# Nanobody mutations against a DUF2829 domain-containing protein

The target was a DUF2829 domain-containing protein from Negativicutes.

Target sequence: MELKEGLLGFDTAIQLLKDDCKVTREKWVEQGKFIVYQKGYPKGIPCNKNTAEAWGLNEGDLFICNPYLQVRNEDGSHSMYSPSSDDVLAEDWCLYLTDDELAFNGLI

Starting nanobody, numbered sequentially like the target: EVQLQASGGGFVQPGGSLRLSCAASGYTSSILVMGWFRQAPGKEREFVSAIQLYGSGTTYYADSVKGRFTISRDNSKNTVYLQMNSLRAEDTATYYCAPVAVSRSRRGRGLEDYWGQGTQVTVSS

Computed backbone of the complex, before any changes:
């Protein structure tokens, strides 16, 4: 991974997401808002009842799920993340780390 | 490969100050977050402080050191510092710097297991 000293742009945020890091913007930190990369299921997963009903499948039928980005919203819900032009041009991207992650990495 | 050298420890009286340094060399561009950890005899290694090396440099502190310790960075020297003020006997430990594993899928790989030699901090009257 090649990073520029100082500010992080969206290109670097995408590289971090694909490396299974949580990313956020500095202005989102107090909201608890962050993005993750959902790698999907290229070999398929069993569909749940909601998917089966929507697609006319049987519960448990395999379906392929492509990768996408998820956002944890301020209210704690999760949804698909679609970047605005402001997000794409932002230079305040950073890593989102929790106390549990920091404490875990302190163990041998 | 990355090499980390922690230094700056010593003997100090309670209420005193010390400044630790962690110099990194090698493939340092692969380090995103640098942490300070400490281990006292007979105790488990514990988190002290961390700093993101890119972006705004967000900092993190264990509750036991907040307000007394300050982490900072000088990326031009590939060095991270820990300014320790108002030291207490409980701060006596060997201090280590190490990268923080920021990727959940890479946890336990390479950098987060690289502790190197530490630097001894002894706080006693």
């Amino acid at each position: 991974m090649e990073l520029k000293e100082g500010l992080l742009g969206f290109d670097t945020a995408i590289q971090l997401l694909k490396d299974d890091c949580k990313v956020t913007r500095e202005k989102w930190v107090e909201q608890g808002k962050f993005i993750v990369y959902q790698k999907g299921y290229p070999k398929g997963i069993p569909c749940n009842k909601n998917t089966a009903e929507a697609w006319g499948l049987n519960e448990g039928d395999l379906f392929i799920c492509n990768p996408y980005l998820q956002v944890r919203n301020e209210d704690g819900s999760h949804s698909m993340y679609s970047p605005s032009s402001d997000d794409v041009l932002a230079e305040d991207w950073c890593l989102y780390l929790t106390d549990d992650e920091l404490a875990f990495n302190g163990l041998i | 490969e990355v090499q980390l050298q922690a230094s700056g420890g010593g003997f100090v009286q309670p209420g005193g100050s010390l400044r630790l340094s962690c110099a990194a060399s090698g493939y340092t561009s692969s380090i995103l977050v640098m942490g300070w950890f400490r281990q006292a005899p007979g105790k488990e290694r514990e988190f002290v402080s961390a700093i993101q090396l890119y972006g705004s440099g967000t900092t993190y502190y264990a509750d036991s050191v907040k307000g007394r310790f300050t982490i900072s960075r000088d990326n031009s020297k590939n060095t991270v510092y820990l300014q320790m003020n108002s030291l207490r006997a409980e701060d006596t430990a060997t201090y280590y710097c190490a990268p923080v594993a920021v990727s959940r899928s890479r946890r336990g790989r390479g950098l987060e297991d690289y502790w190197g030699q530490g630097t001894q901090v002894t706080v006693s009257s």

All structures and binding outcomes here are computed predictions, unsupported by any measurement of affinity.

Trial 1. The nanobody's CDR2 mutation Gln52→Met made predicted binding far weaker. The glutamine had lain against target Leu95 and hydrogen-bonded to its backbone, whereas the variant could not be placed reliably. Methionine has similar length but no amide, so the missing hydrogen bond was a likely cause. The starting design remained the template.

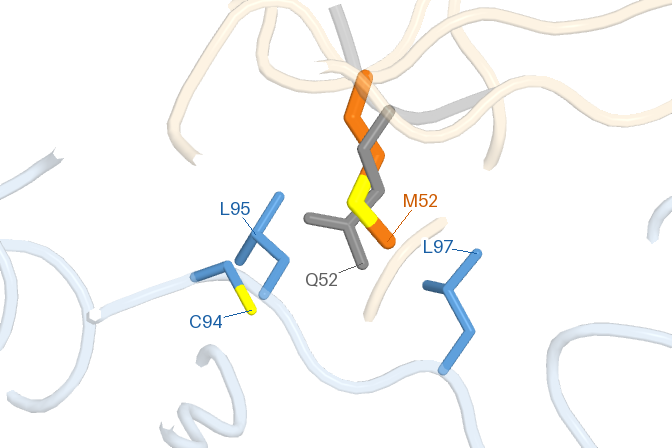
Gln52→Met beside target Cys94, Leu95 and Leu97, with the old side chain gray, the new one orange and the target blue. Each close-up shows one of several predicted models, with close polar atoms joined by dashes; the description keeps to bonds found in a majority of the models.

Trial 2. With Gly55→Asp in CDR2 and Ser103→Ala in CDR3, computed binding fell sharply. Gly55 had formed a backbone hydrogen bond with target Gly6, and Ser103 had bonded to the backbone of target Asp19. No dependable complex emerged. Aspartate restricts backbone geometry and alanine lacks a hydroxyl, so either could have been responsible. Both were discarded.

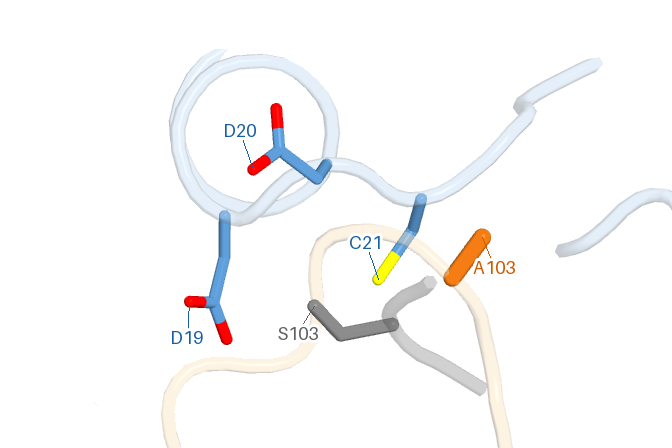
Ser103→Ala, overlaid on the earlier pose, near target Asp19, Asp20 and Cys21.

Trial 3. The CDR3 pair Arg106→Glu and Glu112→Tyr left the ranking about level. Position 106 lost its salt bridge to target Asp19, Tyr112 only grazed target Asn105, and the nanobody's Arg104 gained contact with target Asp20. The bridge may have been dispensable, or its loss offset. The template was unchanged.

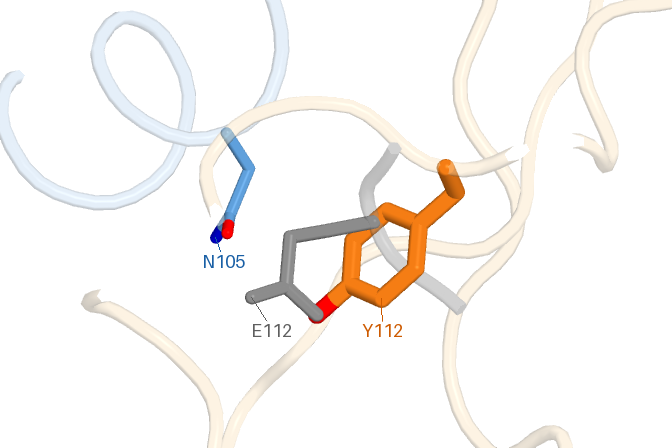
Glu112→Tyr near target Asn105.

Trial 4. Leu32→Ile, in CDR1, ranked far worse. The leucine had rested against target Leu3 and Leu95, but with isoleucine the binding position became uncertain. As the two are isomers, the site probably depended on shape, with a branch next to the backbone fitting poorly. Leucine stayed.

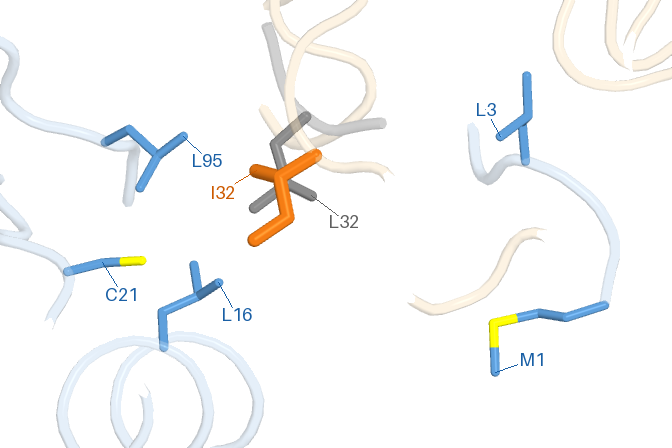
Leu32→Ile among target Met1, Leu3, Leu16, Cys21 and Leu95.

Trial 5. Tyr54→Phe in CDR2, together with Ser103→His in CDR3, outperformed the template in silico. Tyr54 had touched target Leu3, Lys4, Glu5 and Leu8. Without the hydroxyl, the ring sat among target Leu3, Leu8, Leu16 and Leu95, a wholly nonpolar setting. His103 hydrogen-bonded to target Asp19, as serine had, and also lay against Asp19 and Cys21. Either mutation could have supplied the gain, and both entered the template.

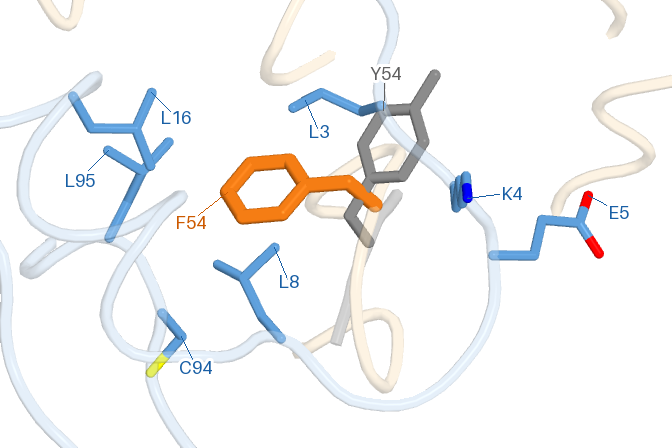
Tyr54→Phe with target Leu3, Lys4, Glu5, Leu8, Leu16 and Leu95.

Trial 6. Predicted binding was much weaker with His103→Ile and Arg104→Met in CDR3. In the template, His103 bonded to target Asp19. Arg104 made a salt bridge and a backbone hydrogen bond with target Asp20, bonded to the backbone of Tyr37, and touched Lys22 and Val36. The variant had no trustworthy placement. Nonpolar side chains presumably could not serve this polar patch, though the blame could not be divided. Neither was kept.

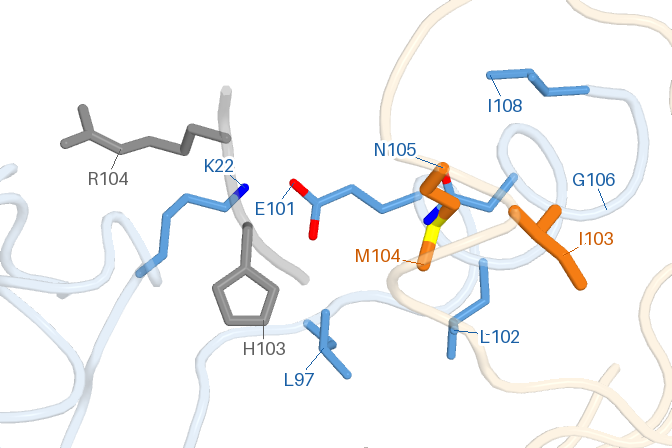
His103→Ile and Arg104→Met, overlaid on the earlier pose, with target Lys22, Leu97, Leu102 and Asn105.

Trial 7. Leu32→Asp was greatly inferior by the score and was dropped. The CDR1 leucine had by now been nestled against target Leu3, Leu16 and Leu95, and the variant yielded no reliable complex. Burying a carboxylate among leucines is costly. Taken with the isoleucine result, this suggested a need for both nonpolar character and leucine's shape.

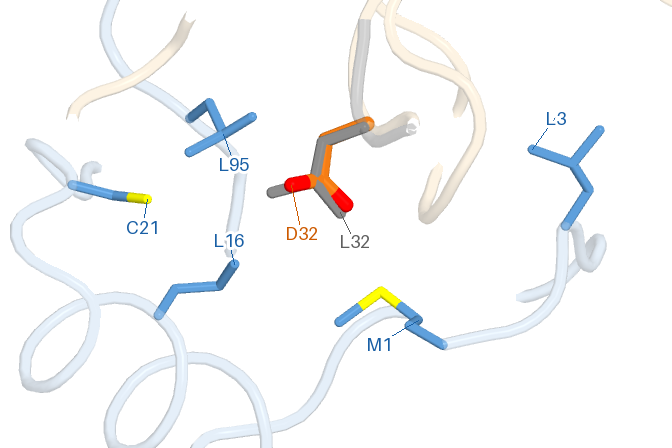
Leu32→Asp among target Met1, Leu3, Leu16, Cys21 and Leu95.

Trial 8. Computed binding went up with Thr58→Leu in CDR2. Threonine had only brushed target Glu26 and Cys94, whereas leucine settled against both. Its longer hydrocarbon side chain probably filled space between the helix and strand that carry those residues. Leu58 joined the template.

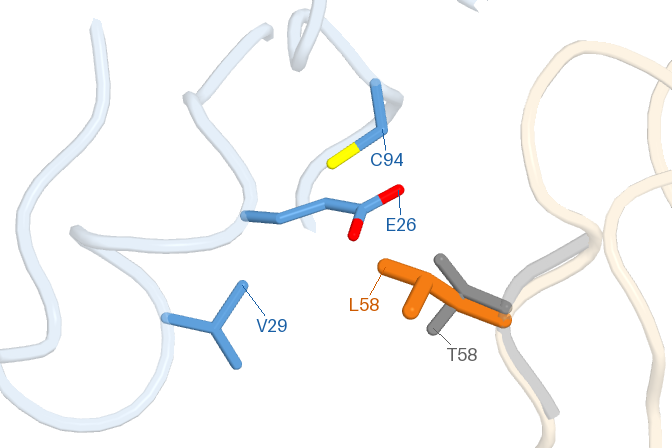
Thr58→Leu beside target Glu26, Val29 and Cys94.

Trial 9. Arg109→Gly, in CDR3, made no appreciable difference to the score. Neither residue held a lasting contact with the target, which was consistent with a position outside the interface. The template kept arginine.

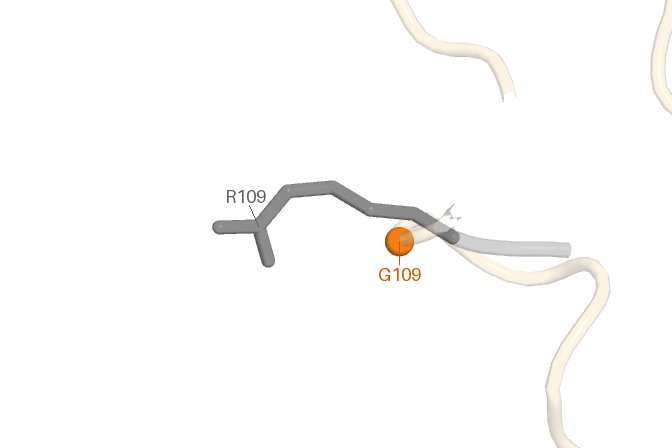
Arg109→Gly, with no target residue close enough to be drawn.

Trial 10. The CDR2 mutation Ala50→Asn underperformed severely in silico. Alanine had just reached Leu102 in a target helix, and the asparagine variant could not be positioned with confidence. A larger side chain may have lacked room beside that leucine. The mutation was rejected.

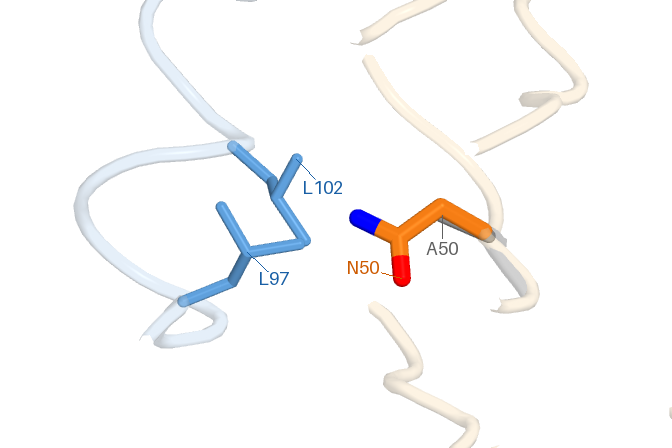
Ala50→Asn, overlaid on the earlier pose, near target Leu97 and Leu102.

Trial 11. Ala50→Leu ranked far worse than the template. Leucine made fuller contact with target Leu102, but the nanobody shifted. Although new contacts appeared, its Phe47 left target Ala103, its Tyr60 left target Leu97, and its Lys66 lost a salt bridge to target Asp99. Since polar and nonpolar replacements both fared badly, size seemed the limit. Alanine stayed.

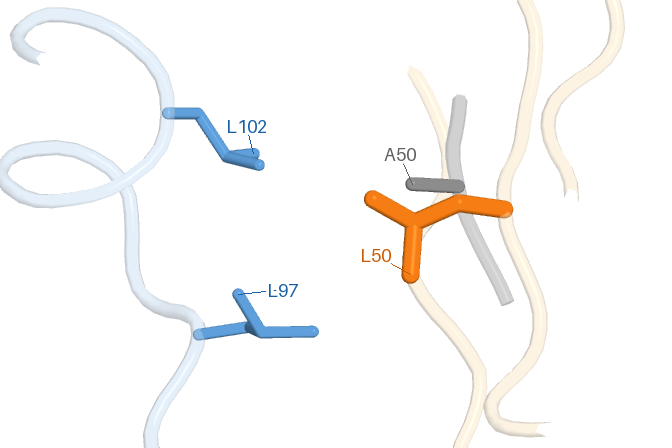
Ala50→Leu near target Leu97 and Leu102.

Trial 12. Phe54→Leu, in CDR2, strengthened predicted binding. In the current template the ring touched target Leu3 and Leu8, while the leucine touched Leu8 and Leu16. The nanobody's Ser56 gained a backbone hydrogen bond with target Gly6, and its Trp115 met target Leu107. A smaller nonpolar side chain may have let the loop seat more closely. Leu54 was carried forward.

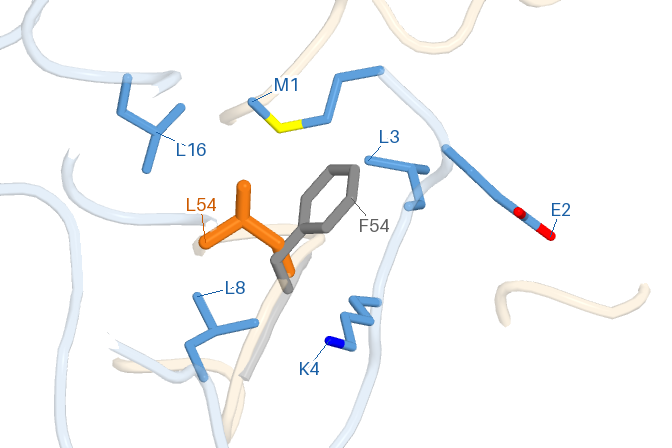
Phe54→Leu with target Leu3, Lys4, Leu8 and Leu16.

Trial 13. Leu53→Tyr, also in CDR2, was inferior by the score. Leucine had leaned on target Leu3, but tyrosine merely skimmed Glu5. The nanobody's Gly55 and Ser56 lost backbone hydrogen bonds to target Lys4 and Gly6, respectively, although Ser56 gained one to target Glu26. The ring apparently disturbed the loop's pairing with the target backbone, and it was not adopted.

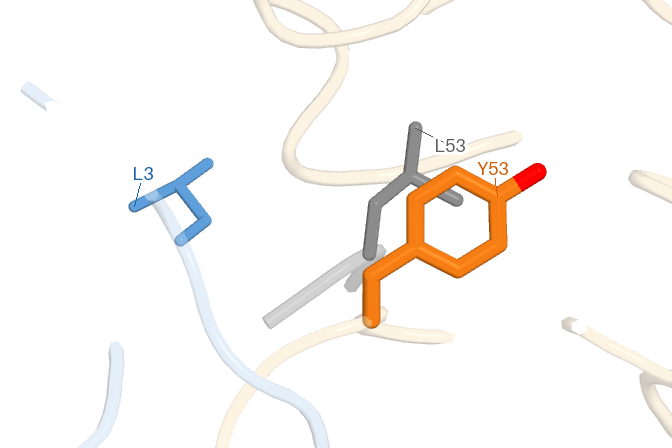
Leu53→Tyr near target Leu3.

Trial 14. Combining Gln52→Met in CDR2 with Leu111→Trp in CDR3 sent computed binding steeply down. Met52 still touched target Leu95 but made no hydrogen bond. Trp111 met target Asn105 in place of Leu107 and Ile108, and the framework's Arg45 also lost target Leu107. Methionine alone had been damaging in an earlier template, so tryptophan's share was unclear. Both were set aside.

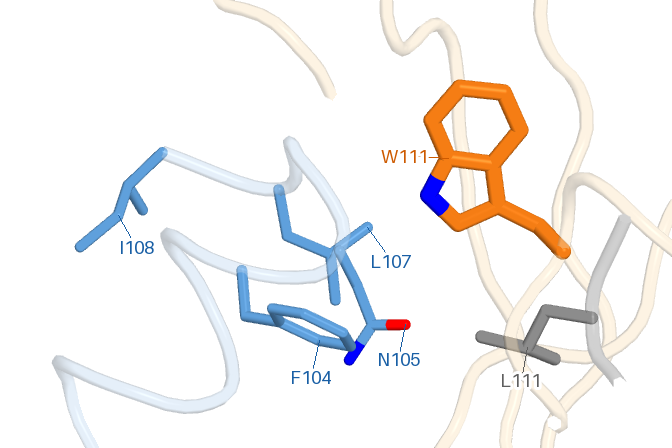
Leu111→Trp near target Phe104, Asn105, Leu107 and Ile108.

Trial 15. Leu32→Asp in CDR1 with Ser56→Gly in CDR2 gave far weaker predicted binding. Asp32 retained little of leucine's contact with target Leu95, Gly56 lacked serine's hydrogen bonds to target Gly6 and Glu26, and the nanobody moved. Given its earlier effect, the aspartate could have accounted for the fall, leaving the role of Ser56 unresolved. The template stood.

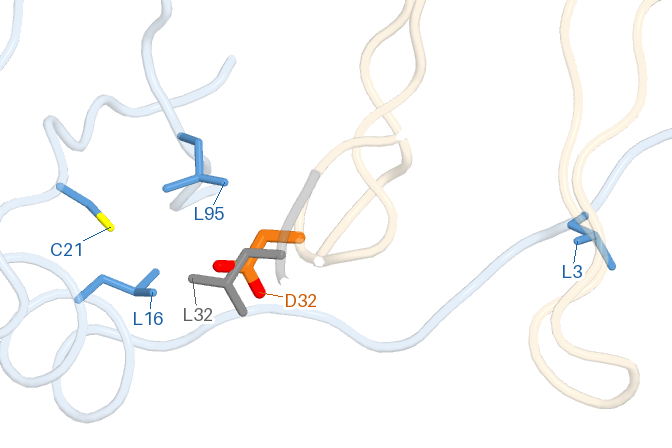
Leu32→Asp with target Leu3, Leu16, Cys21 and Leu95.

Trial 16. The CDR1 mutation Tyr27→Leu performed much like the template in silico. Tyrosine had touched target Leu3, whereas leucine found no consistent partner. Some contacts changed elsewhere, including loss of the bond from the nanobody's Ser105 to target Asp20, without evident cost. The ring's contact seemed peripheral, but Tyr27 remained.

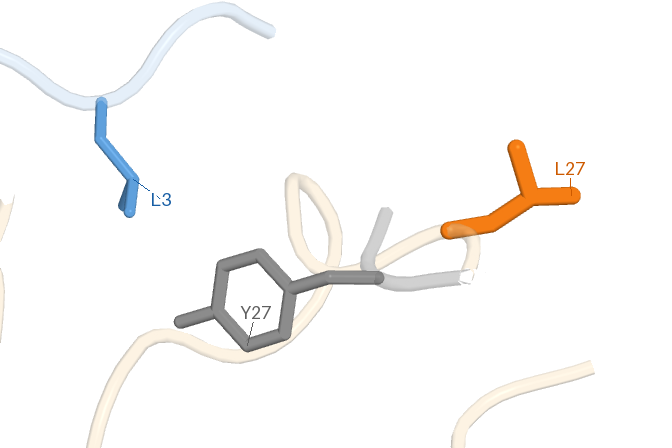
Tyr27→Leu near target Leu3.

Trial 17. Leu53→Ile in CDR2 and Val102→Leu in CDR3 together ranked worse. Ile53 had only a faint hold on target Leu3. Valine had fitted against target Leu95 and Leu97, but its larger replacement only brushed these and Cys21. Both mutations preserved hydrophobicity, so poorer shape matching at either site was plausible. Neither was retained.

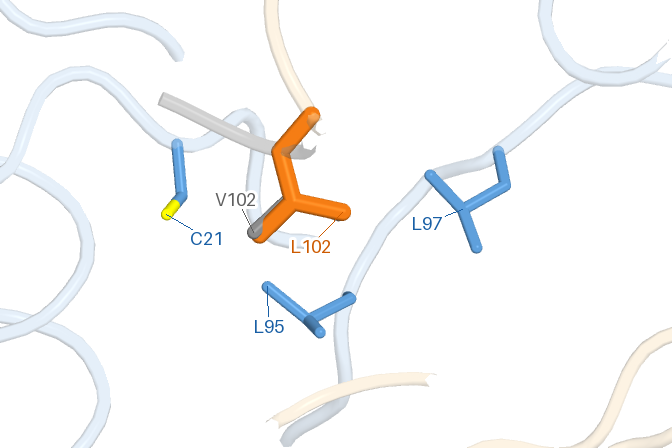
Val102→Leu with target Cys21, Leu95 and Leu97.

Trial 18. With Tyr27→Arg in CDR1, computed binding was essentially unchanged. Arginine, like leucine before it, gave up the contact with target Leu3 and made no stable new one. Tolerance of such different side chains suggested that the position contributed little. The template kept tyrosine.

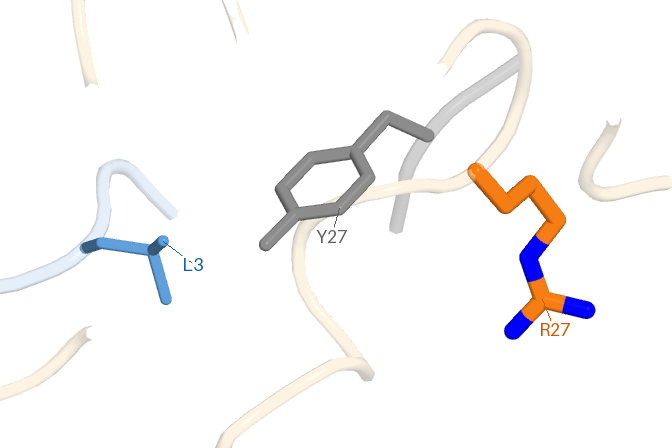
Tyr27→Arg near target Leu3.

The best design was the template from trial 12, carrying Tyr54→Leu, Thr58→Leu and Ser103→His. It ranked far better than the start, and its interface was predicted with moderate confidence.

Final nanobody: EVQLQASGGGFVQPGGSLRLSCAASGYTSSILVMGWFRQAPGKEREFVSAIQLLGSGLTYYADSVKGRFTISRDNSKNTVYLQMNSLRAEDTATYYCAPVAVHRSRRGRGLEDYWGQGTQVTVSS

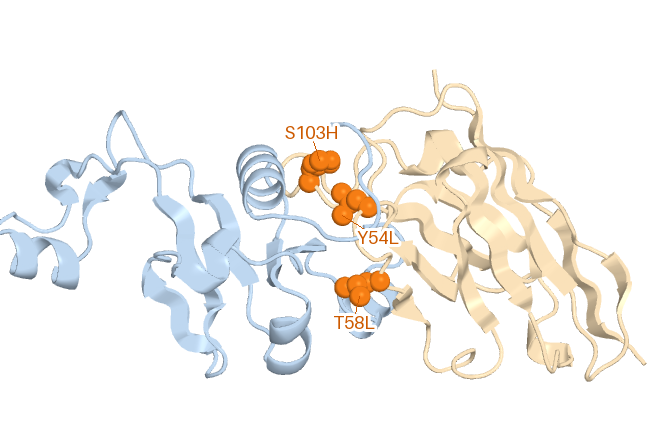
The final complex, with the target pale blue, the nanobody pale orange and side chains that differ from the start as orange spheres.

The predictions favored closely fitted nonpolar side chains on this target's leucine-rich surface. Nanobody positions 32, 53 and 54 did best with leucine, together covering target Leu3, Leu8, Leu16 and Leu95. Leucine also suited position 58, against target Glu26 and Cys94, while position 50 favored a small alanine beside target Leu102. The nanobody's Val102 and Leu111 supplied further nonpolar contacts, although neither was tested alone.

Among polar residues, the predictions favored nanobody Gln52, bonded to the backbone of target Leu95. The best design also paired its Gly55 and Ser56 with the backbone around target Lys4 and Gly6, and set its His103 and Arg104 against target Asp19 and Asp20. These four positions were changed only in combinations, so their individual importance was less certain.

The predictions argued against charge or isoleucine at nanobody position 32, added bulk at 50, methionine at 52, tyrosine at 53, and making 103 and 104 both nonpolar. Positions 27 and 109 tolerated the substitutions tried but gained nothing from them.